Researcher: The target is a diguanylate cyclase from Oscillatoriales.

Target sequence: MDDLTQLANRRKFYLYMEHTLPSQKGQPISLILLDIDFFKPYNDNYGHLAGDLCLPRIAKAIQEAITASHKQKPYLAARYGGEEFAIILPGLKLKEALNVANQIRLKVLAKNIPHCGSEIGSCITLSAGVASQIIGDDLSPEDLILSADRGLDQAKNSGRNRVLSES

Starting minibinder: NSGYLIEESAKKFNELLARAQASISELARKALEDSSYVDTHNEANDLMAQIVAVRNEAKRKGEPIDIDRVRSLTEQIEELLRQL

Predicted structure:
Amino acid sequence: MDDLTQLANRRKFYLYMEHTLPSQKGQPISLILLDIDFFKPYNDNYGHLAGDLCLPRIAKAIQEAITASHKQKPYLAARYGGEEFAIILPGLKLKEALNVANQIRLKVLAKNIPHCGSEIGSCITLSAGVASQIIGDDLSPEDLILSADRGLDQAKNSGRNRVLSES
Amino acid sequence: NSGYLIEESAKKFNELLARAQASISELARKALEDSSYVDTHNEANDLMAQIVAVRNEAKRKGEPIDIDRVRSLTEQIEELLRQL
Repeated sequence: MDDLTQLANRRKFYLYMEHTLPSQKGQPISLILLDIDFFKPYNDNYGHLAGDLCLPRIAKAIQEAITASHKQKPYLAARYGGEEFAIILPGLKLKEALNVANQIRLKVLAKNIPHCGSEIGSCITLSAGVASQIIGDDLSPEDLILSADRGLDQAKNSGRNRVLSES
Repeated sequence: NSGYLIEESAKKFNELLARAQASISELARKALEDSSYVDTHNEANDLMAQIVAVRNEAKRKGEPIDIDRVRSLTEQIEELLRQL
């Protein structure tokens, strides 16, 4: 577990994928990768303590959005990197996962956390990439992650503060 | 003395930025309730990025912010909300 956010860490994220993929063959699975827009400038302007205090607020918004839109279905939310989060949503197809990602993005925006270093606004925003695949014998966690990462890059390159999928 | 004109334009920019942000926050709240508003919220965010780009360009050149352009962009964001 990540002490700061109380989410799973990167190690637990991979363990969850290892357990889930074999046990749910034939089912859809979605992955959301989230990144905090301009987080290095945020820390530069407000200090690293402020950045550390921001991360639990984002983690809470992630959990609230999933509870509201995914009810009590299984999922894993993880702090994947310093400013990056990952959510695994077994059983969800792409459209449903895009909606979950947008709910998270909008809940974080609604917190109105000031960000004077943002190049796109006045508050903290998230960008997200979403990937969805049917679980088969050949599905690797790396393929799903790469697809979500390409969506995330596209979200960043098209203006940030948005959710996109590859293709 | 362009220094104090730069400072005056920054104060006006902050007022307009706050107006634009208020409209974006309301659009975000509507999009939380109804995902059909997500595209309108994205459109407002693209306009907000242009507002920030105007300030950044002025800062890079050491010039006062183009307040007329910022006001026009702010009003476009406010109009997106009014059309809902």

The structures and binding outcomes here are all predictions, so experiments might show something different.

Should Gln21→His, Leu32→Ser and Val52→Trp go into the binder together?

Modeller: No, they are predicted to undermine binding. Originally, binder Gln21 hydrogen-bonds to target Ser122, Leu32 rests against target Gln103 and Leu106, and Val52 covers the target's Glu119–Gly121 loop stretch. The mutant has no reliable placement. Serine may offer too little nonpolar surface and tryptophan too much bulk, but their effects can't be separated.

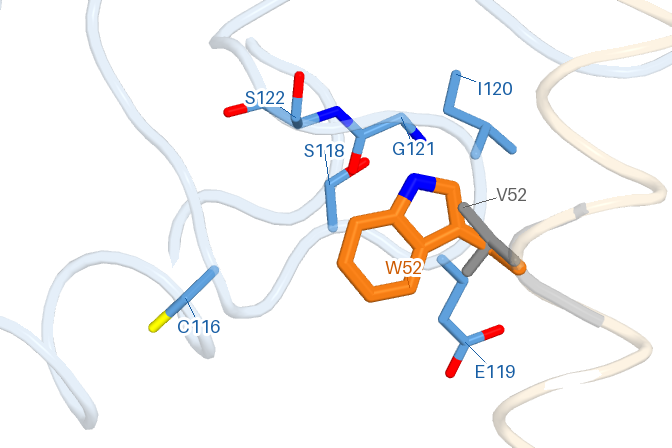
Val52→Trp overlaid on the earlier pose near target Glu119, Ile120 and Gly121, with the old side chain gray, the new one orange and target residues blue. Only one of the repeated predictions is pictured each time, with dashes for its possible hydrogen bonds; the text follows the consensus of the predictions, so the two can differ.

Researcher: Are Ile24→Leu, Met48→Arg and Arg55→Gln likely to hurt the interaction?

Modeller: Yes, weaker binding is expected. Binder Met48 lies against target Gly121, while Ile24 and Arg55 only graze the target. Putting a charge where methionine meets the loop backbone could be costly, though the mutant's pose is too uncertain to confirm that.

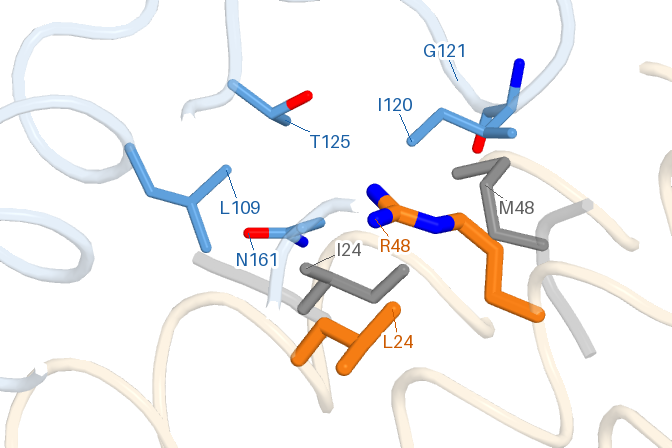
Met48→Arg and Ile24→Leu, with target Leu109, Ile120 and Gly121.

Researcher: Is binding impaired by Ile24→Leu, Leu32→Met and Asn42→Gly?

Modeller: Yes, in the prediction, and no clear pose emerges. Of these binder residues, only Leu32 has substantial contacts to lose. Glycine might also loosen the binder's second helix, since it makes a backbone more flexible.

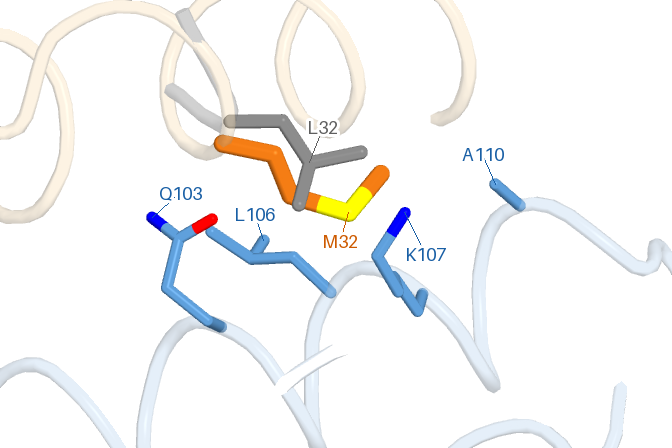
Leu32→Met overlaid on the earlier pose, near target Gln103, Leu106 and Lys107.

Researcher: Is the mutant with Ala28→Phe, Ser35→Gln and His41→Asp predicted to be the better binder?

Modeller: No, it is predicted to be worse. Binder His41 leans on target Leu106 and Leu109, Ala28 just reaches that Leu106, and Ser35 is peripheral. The new contacts are unresolved, but aspartate may suit the leucines poorly, and phenylalanine may crowd them.

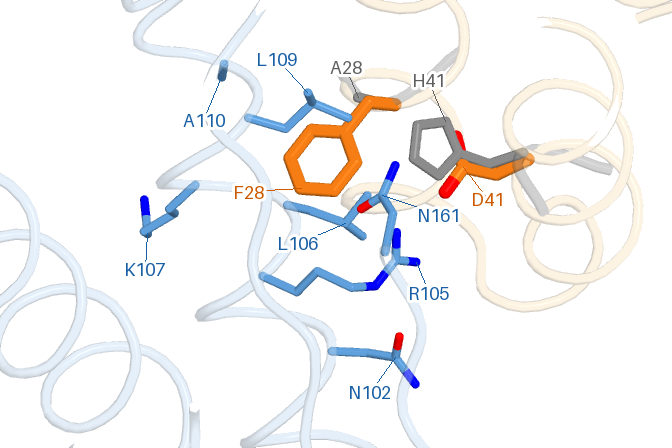
Ala28→Phe and His41→Asp overlaid on the earlier pose, near target Leu106 and Leu109.

Researcher: Does Arg55→Ala alone give stronger binding than the best design so far?

Modeller: No, modelled binding weakens, and the pose becomes uncertain. Binder Arg55 only brushes target Cys116 and Ser118, so its contacts don't explain the loss.

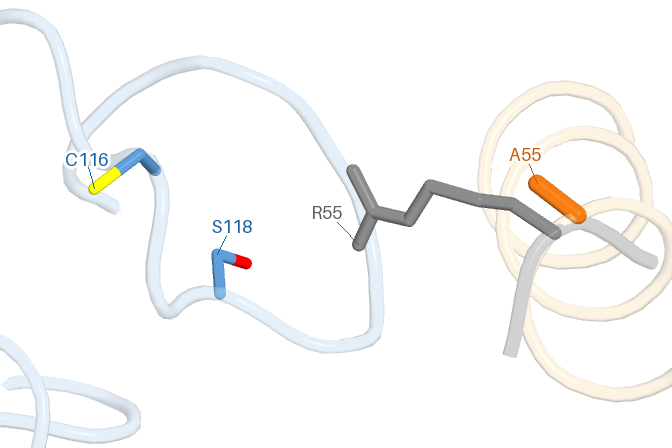
Arg55→Ala, with target Cys116 and Ser118.

Researcher: Rate Leu32→Lys, His41→Tyr and Met48→Tyr as positive, negative or null for affinity.

Modeller: Negative, by prediction. Binder Leu32 and His41 both touch target Leu106, and Met48 covers target Gly121. The mutant can't be placed reliably. A charge beside the target leucine, or the bulk of the tyrosines, could be responsible.

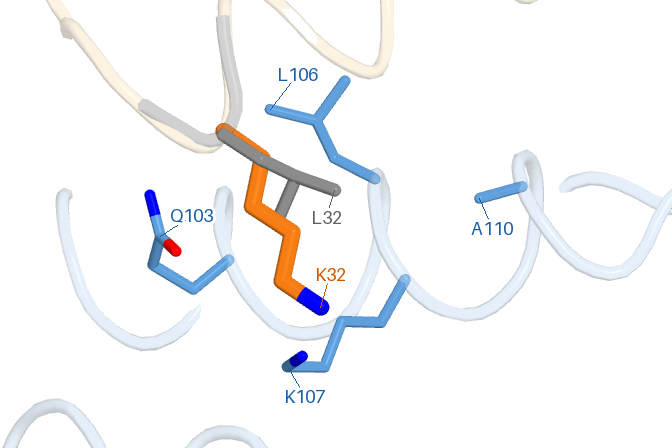
Leu32→Lys overlaid on the earlier pose, near target Leu106 and Lys107.

Researcher: Should Gln21→Leu, Ala28→Trp and Ala49→Met be carried forward?

Modeller: No, they lower predicted binding, so the starting design stays. Leucine can't make binder Gln21's side-chain hydrogen bonds, and the larger replacements for the alanines may not fit beside target Leu106 and Ile120. Without a dependable pose, these remain possibilities.

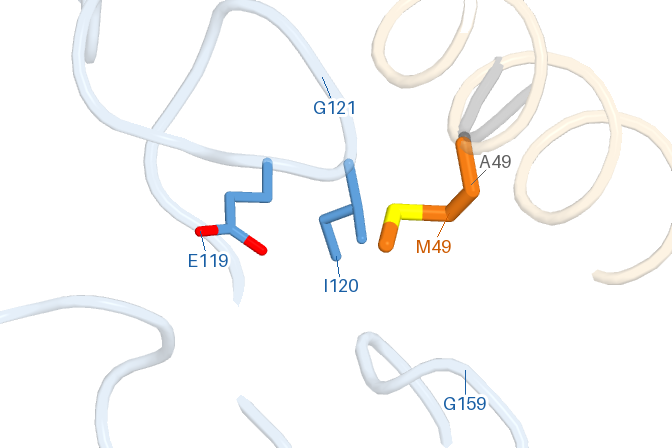
Ala49→Met overlaid on the earlier pose, near target Glu119, Ile120 and Gly121.

Researcher: Is Ala28→Leu likely to hurt the interaction?

Modeller: No, it is predicted to help, and this becomes the best design so far. Where alanine hardly reaches target Leu106, leucine nestles against Leu106, Leu109 and Ala110. Covering this nonpolar helix face apparently outweighs the contacts lost elsewhere: binder Leu17, Ala31 and Leu32 no longer pack against target Ser122, Leu106 and Gln103, respectively.

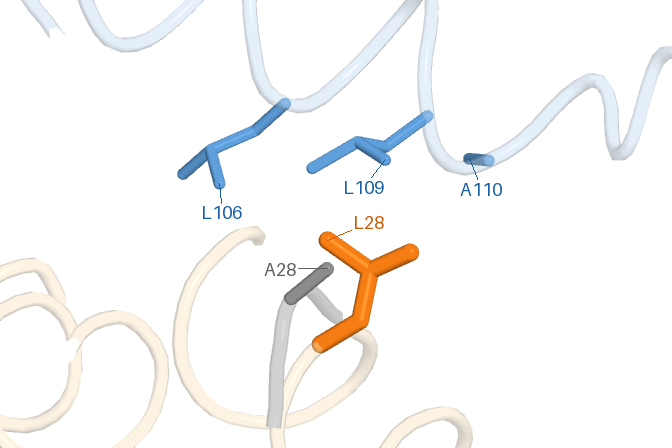
Ala28→Leu, with target Leu106, Leu109 and Ala110.

Researcher: Is binding impaired by adding Leu32→Lys, Asn42→Asp and Val52→Met?

Modeller: Yes, severely in the prediction, with no settled pose. In the best design so far, binder Leu32 lies against target Leu106 and Lys107, Asn42 hydrogen-bonds to target Arg105, and Val52 meets target Glu119 and Gly121. The new lysine may repel Lys107, but any of the three changes could contribute.

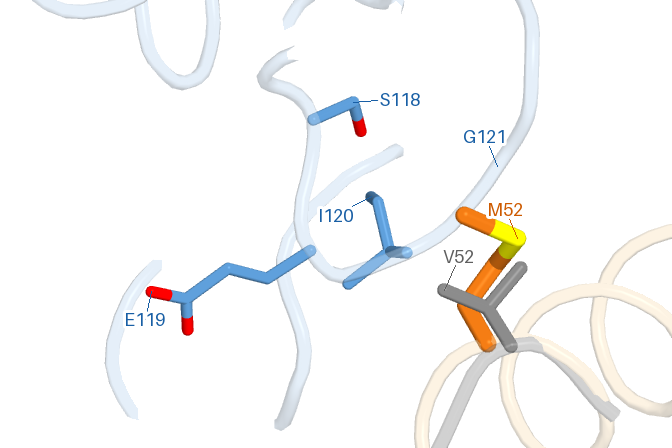
Val52→Met, with target Glu119, Ile120 and Gly121.

Researcher: Is the mutant with Leu28→Lys, Asp46→Ala and Val52→Leu predicted to bind better?

Modeller: No, it is predicted to be far worse, and its placement is unclear. Lysine would bring a charge to the nonpolar patch that binder Leu28 covers, while alanine can't keep Asp46's salt bridge to target Arg162. Leucine may also fit the target loop differently from valine.

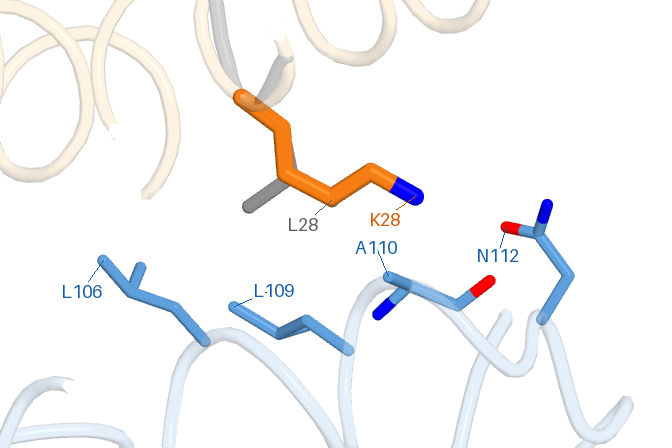
Leu28→Lys overlaid on the earlier pose, near target Leu106, Leu109 and Ala110.

Researcher: Do Leu32→Glu, Ala49→Pro and Asn56→Ser bring about stronger binding?

Modeller: No, computed binding weakens sharply, leaving no trustworthy pose. Binder Ala49 sits against target Ile120, and proline there probably distorts the second helix. Glutamate may also spoil binder Leu32's nonpolar contact with target Leu106. Binder Asn56 only skims target Glu119.

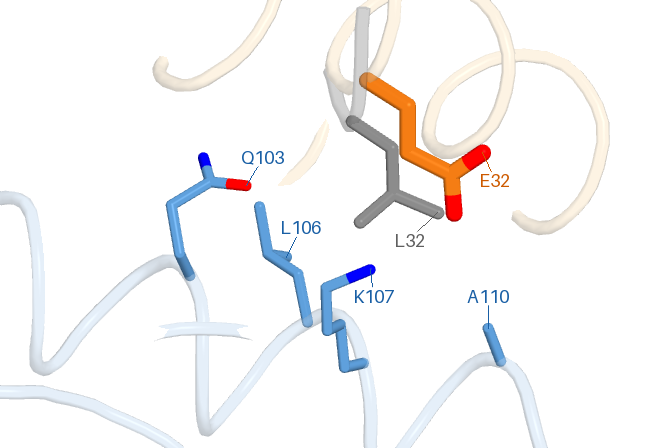
Leu32→Glu overlaid on the earlier pose, near target Leu106 and Lys107.

Researcher: How do Lys12→Ala, Leu28→Ala and His41→Ser rate for affinity?

Modeller: Strongly positive, by prediction, and all three are kept. Binder position 12 has no consistent target contact before or after, and position 41 goes from grazing target Leu106 and Leu109 to grazing only Leu106. Binder Ala28 still meets target Leu109 and Ala110. Elsewhere, binder Leu17 regains target Ser122, and Gln21 hydrogen-bonds to target Asn112 and rests on Cys123.

Since position 28 is back to its starting alanine, the advantage over the start lies with Lys12→Ala, His41→Ser or both. A smaller residue at 41 may let the helices settle better, but no mutant isolates that.

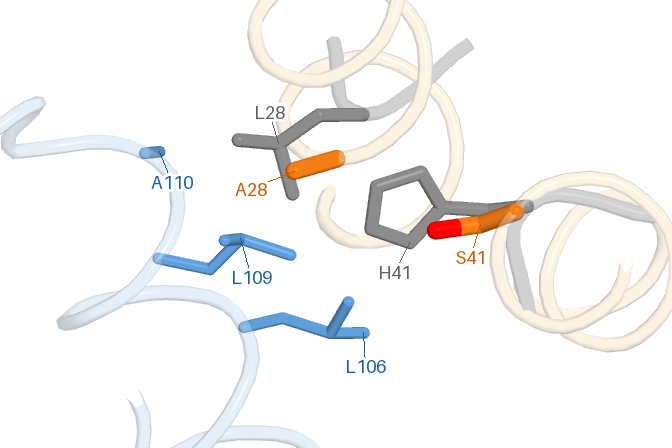
Leu28→Ala and His41→Ser, with target Leu106, Leu109 and Ala110.

Researcher: Should Ser25→Val, Ala28→Val and Asp46→Glu go into the design?

Modeller: Yes, they are expected to boost binding, making this the best design so far. Binder Val25 trades serine's hydrogen bond to target Asn112 for packing against it. Binder Val28 reaches target Leu106 as well as Leu109 and Ala110, and Glu46 keeps the salt bridge to target Arg162.

Binder Gln21, Ile24 and Ala31 lose their packing against target Cys123, Leu109 and Leu106, respectively. Fuller coverage from position 28 would echo the earlier leucine result, though the gain belongs to the three changes together.

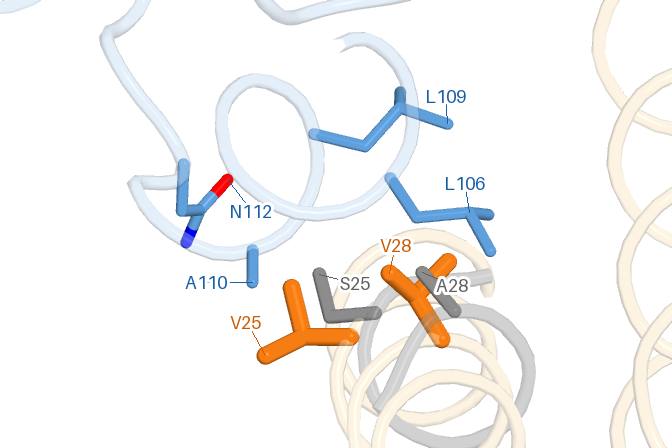
Ala28→Val and Ser25→Val, with target Leu106, Leu109, Ala110 and Asn112.

Researcher: Is Arg55→Tyr likely to hurt the interaction?

Modeller: Yes, it is predicted to. Arginine lightly touches target Cys116 and Ser118, whereas tyrosine makes no lasting contact. Alanine also does worse here, so arginine's charge or reach may matter in a way these contacts don't reveal.

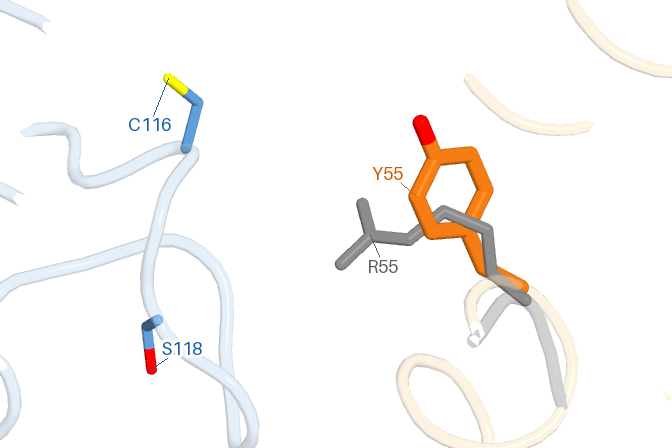
Arg55→Tyr, with target Cys116 and Ser118.

Researcher: Is binding impaired by Asn45→Met?

Modeller: Yes, modelled binding is greatly impaired. Binder Asn45 is in light contact with target Arg105, Leu109, Ile120 and Asn161. With methionine, the binder takes a different pose, setting that side chain against the target's Tyr42, Tyr46 and Pro114. The original, partly polar site may not accommodate a longer nonpolar residue.

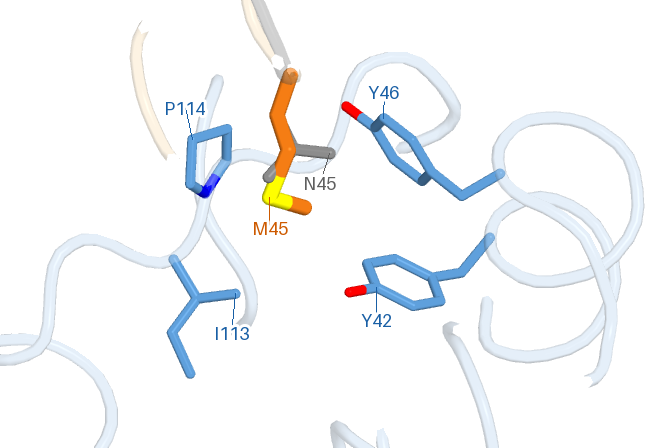
Asn45→Met with the old binder overlaid on the new pose, near target Tyr42, Tyr46 and Pro114.

Researcher: Is the mutant with Val28→Tyr, Ala31→Leu and Ala49→Phe predicted to be the better binder?

Modeller: No, it is predicted to be much worse, with no convincing pose. Binder Val28 fits against the target's nonpolar helix face, Ala31 sits at its edge, and Ala49 meets target Ile120. All three grow, so crowding is a plausible cause.

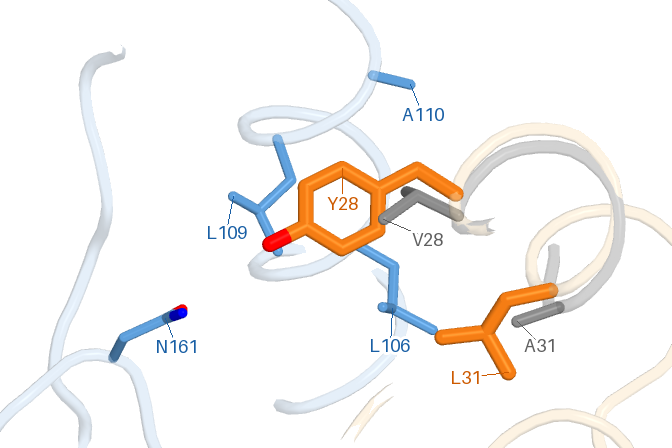
Val28→Tyr and Ala31→Leu overlaid on the earlier pose, near target Leu106, Leu109 and Ala110.

Researcher: Does Leu32→Arg give stronger binding than the best design so far?

Modeller: No, predicted binding falls steeply. Binder Leu32 lies against target Leu106 and Lys107, and the mutant can't be positioned with confidence. Serine, methionine, lysine and glutamate here also appear in poorer mutants, though alongside other changes. That suggests leucine's nonpolar shape matters, with repulsion from Lys107 perhaps an added cost for arginine.

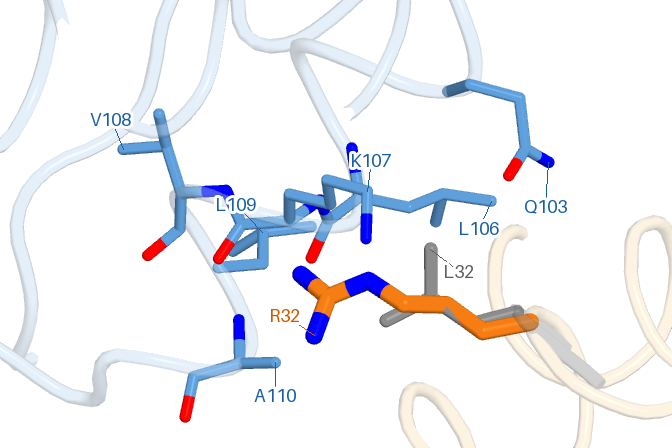
Leu32→Arg overlaid on the earlier pose, near target Gln103, Leu106 and Lys107.

Researcher: Which design is best overall?

Modeller: The one carrying Lys12→Ala, Ser25→Val, Ala28→Val, His41→Ser and Asp46→Glu. It is predicted to bind far better than the start, with a confidently modelled interface.

Final sequence: NSGYLIEESAKAFNELLARAQASIVELVRKALEDSSYVDTSNEANELMAQIVAVRNEAKRKGEPIDIDRVRSLTEQIEELLRQL

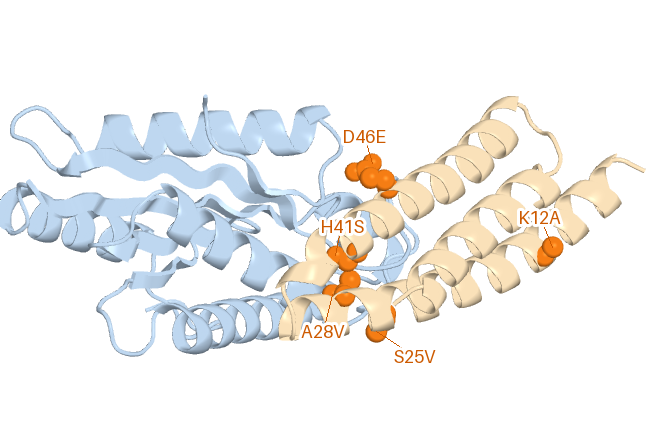
The final complex, with the target pale blue, the binder pale orange and side chains that differ from the start as orange spheres.

Researcher: What does this target want from a binder?

Modeller: On the binder's first helix, the predictions favor aliphatic side chains against the target's Leu106, Leu109 and Ala110 patch: valine or leucine at 28, and leucine at 32. Nearby, binder Gln21 hydrogen-bonds to target Asn112 and Ser122, while binder Val25 and Leu17 pack against those same residues. Binder Arg29 hydrogen-bonds to the backbone of target Ala110.

On the second helix, they favor an acid at 46 for target Arg162, a hydrogen-bonding Asn42 for target Arg105, and Met48, Ala49 and Val52 lying along target Glu119–Gly121. They also favor keeping binder Asn45 and Arg55, and the pairing of Ala12 with Ser41, despite little or no direct contact.

The clearest changes to avoid are arginine at 32, methionine at 45, and alanine or tyrosine at 55. Aromatics or lysine at 28, bulk or proline at 49, and larger residues at 52 also look unfavorable, though those predictions come only from combined changes.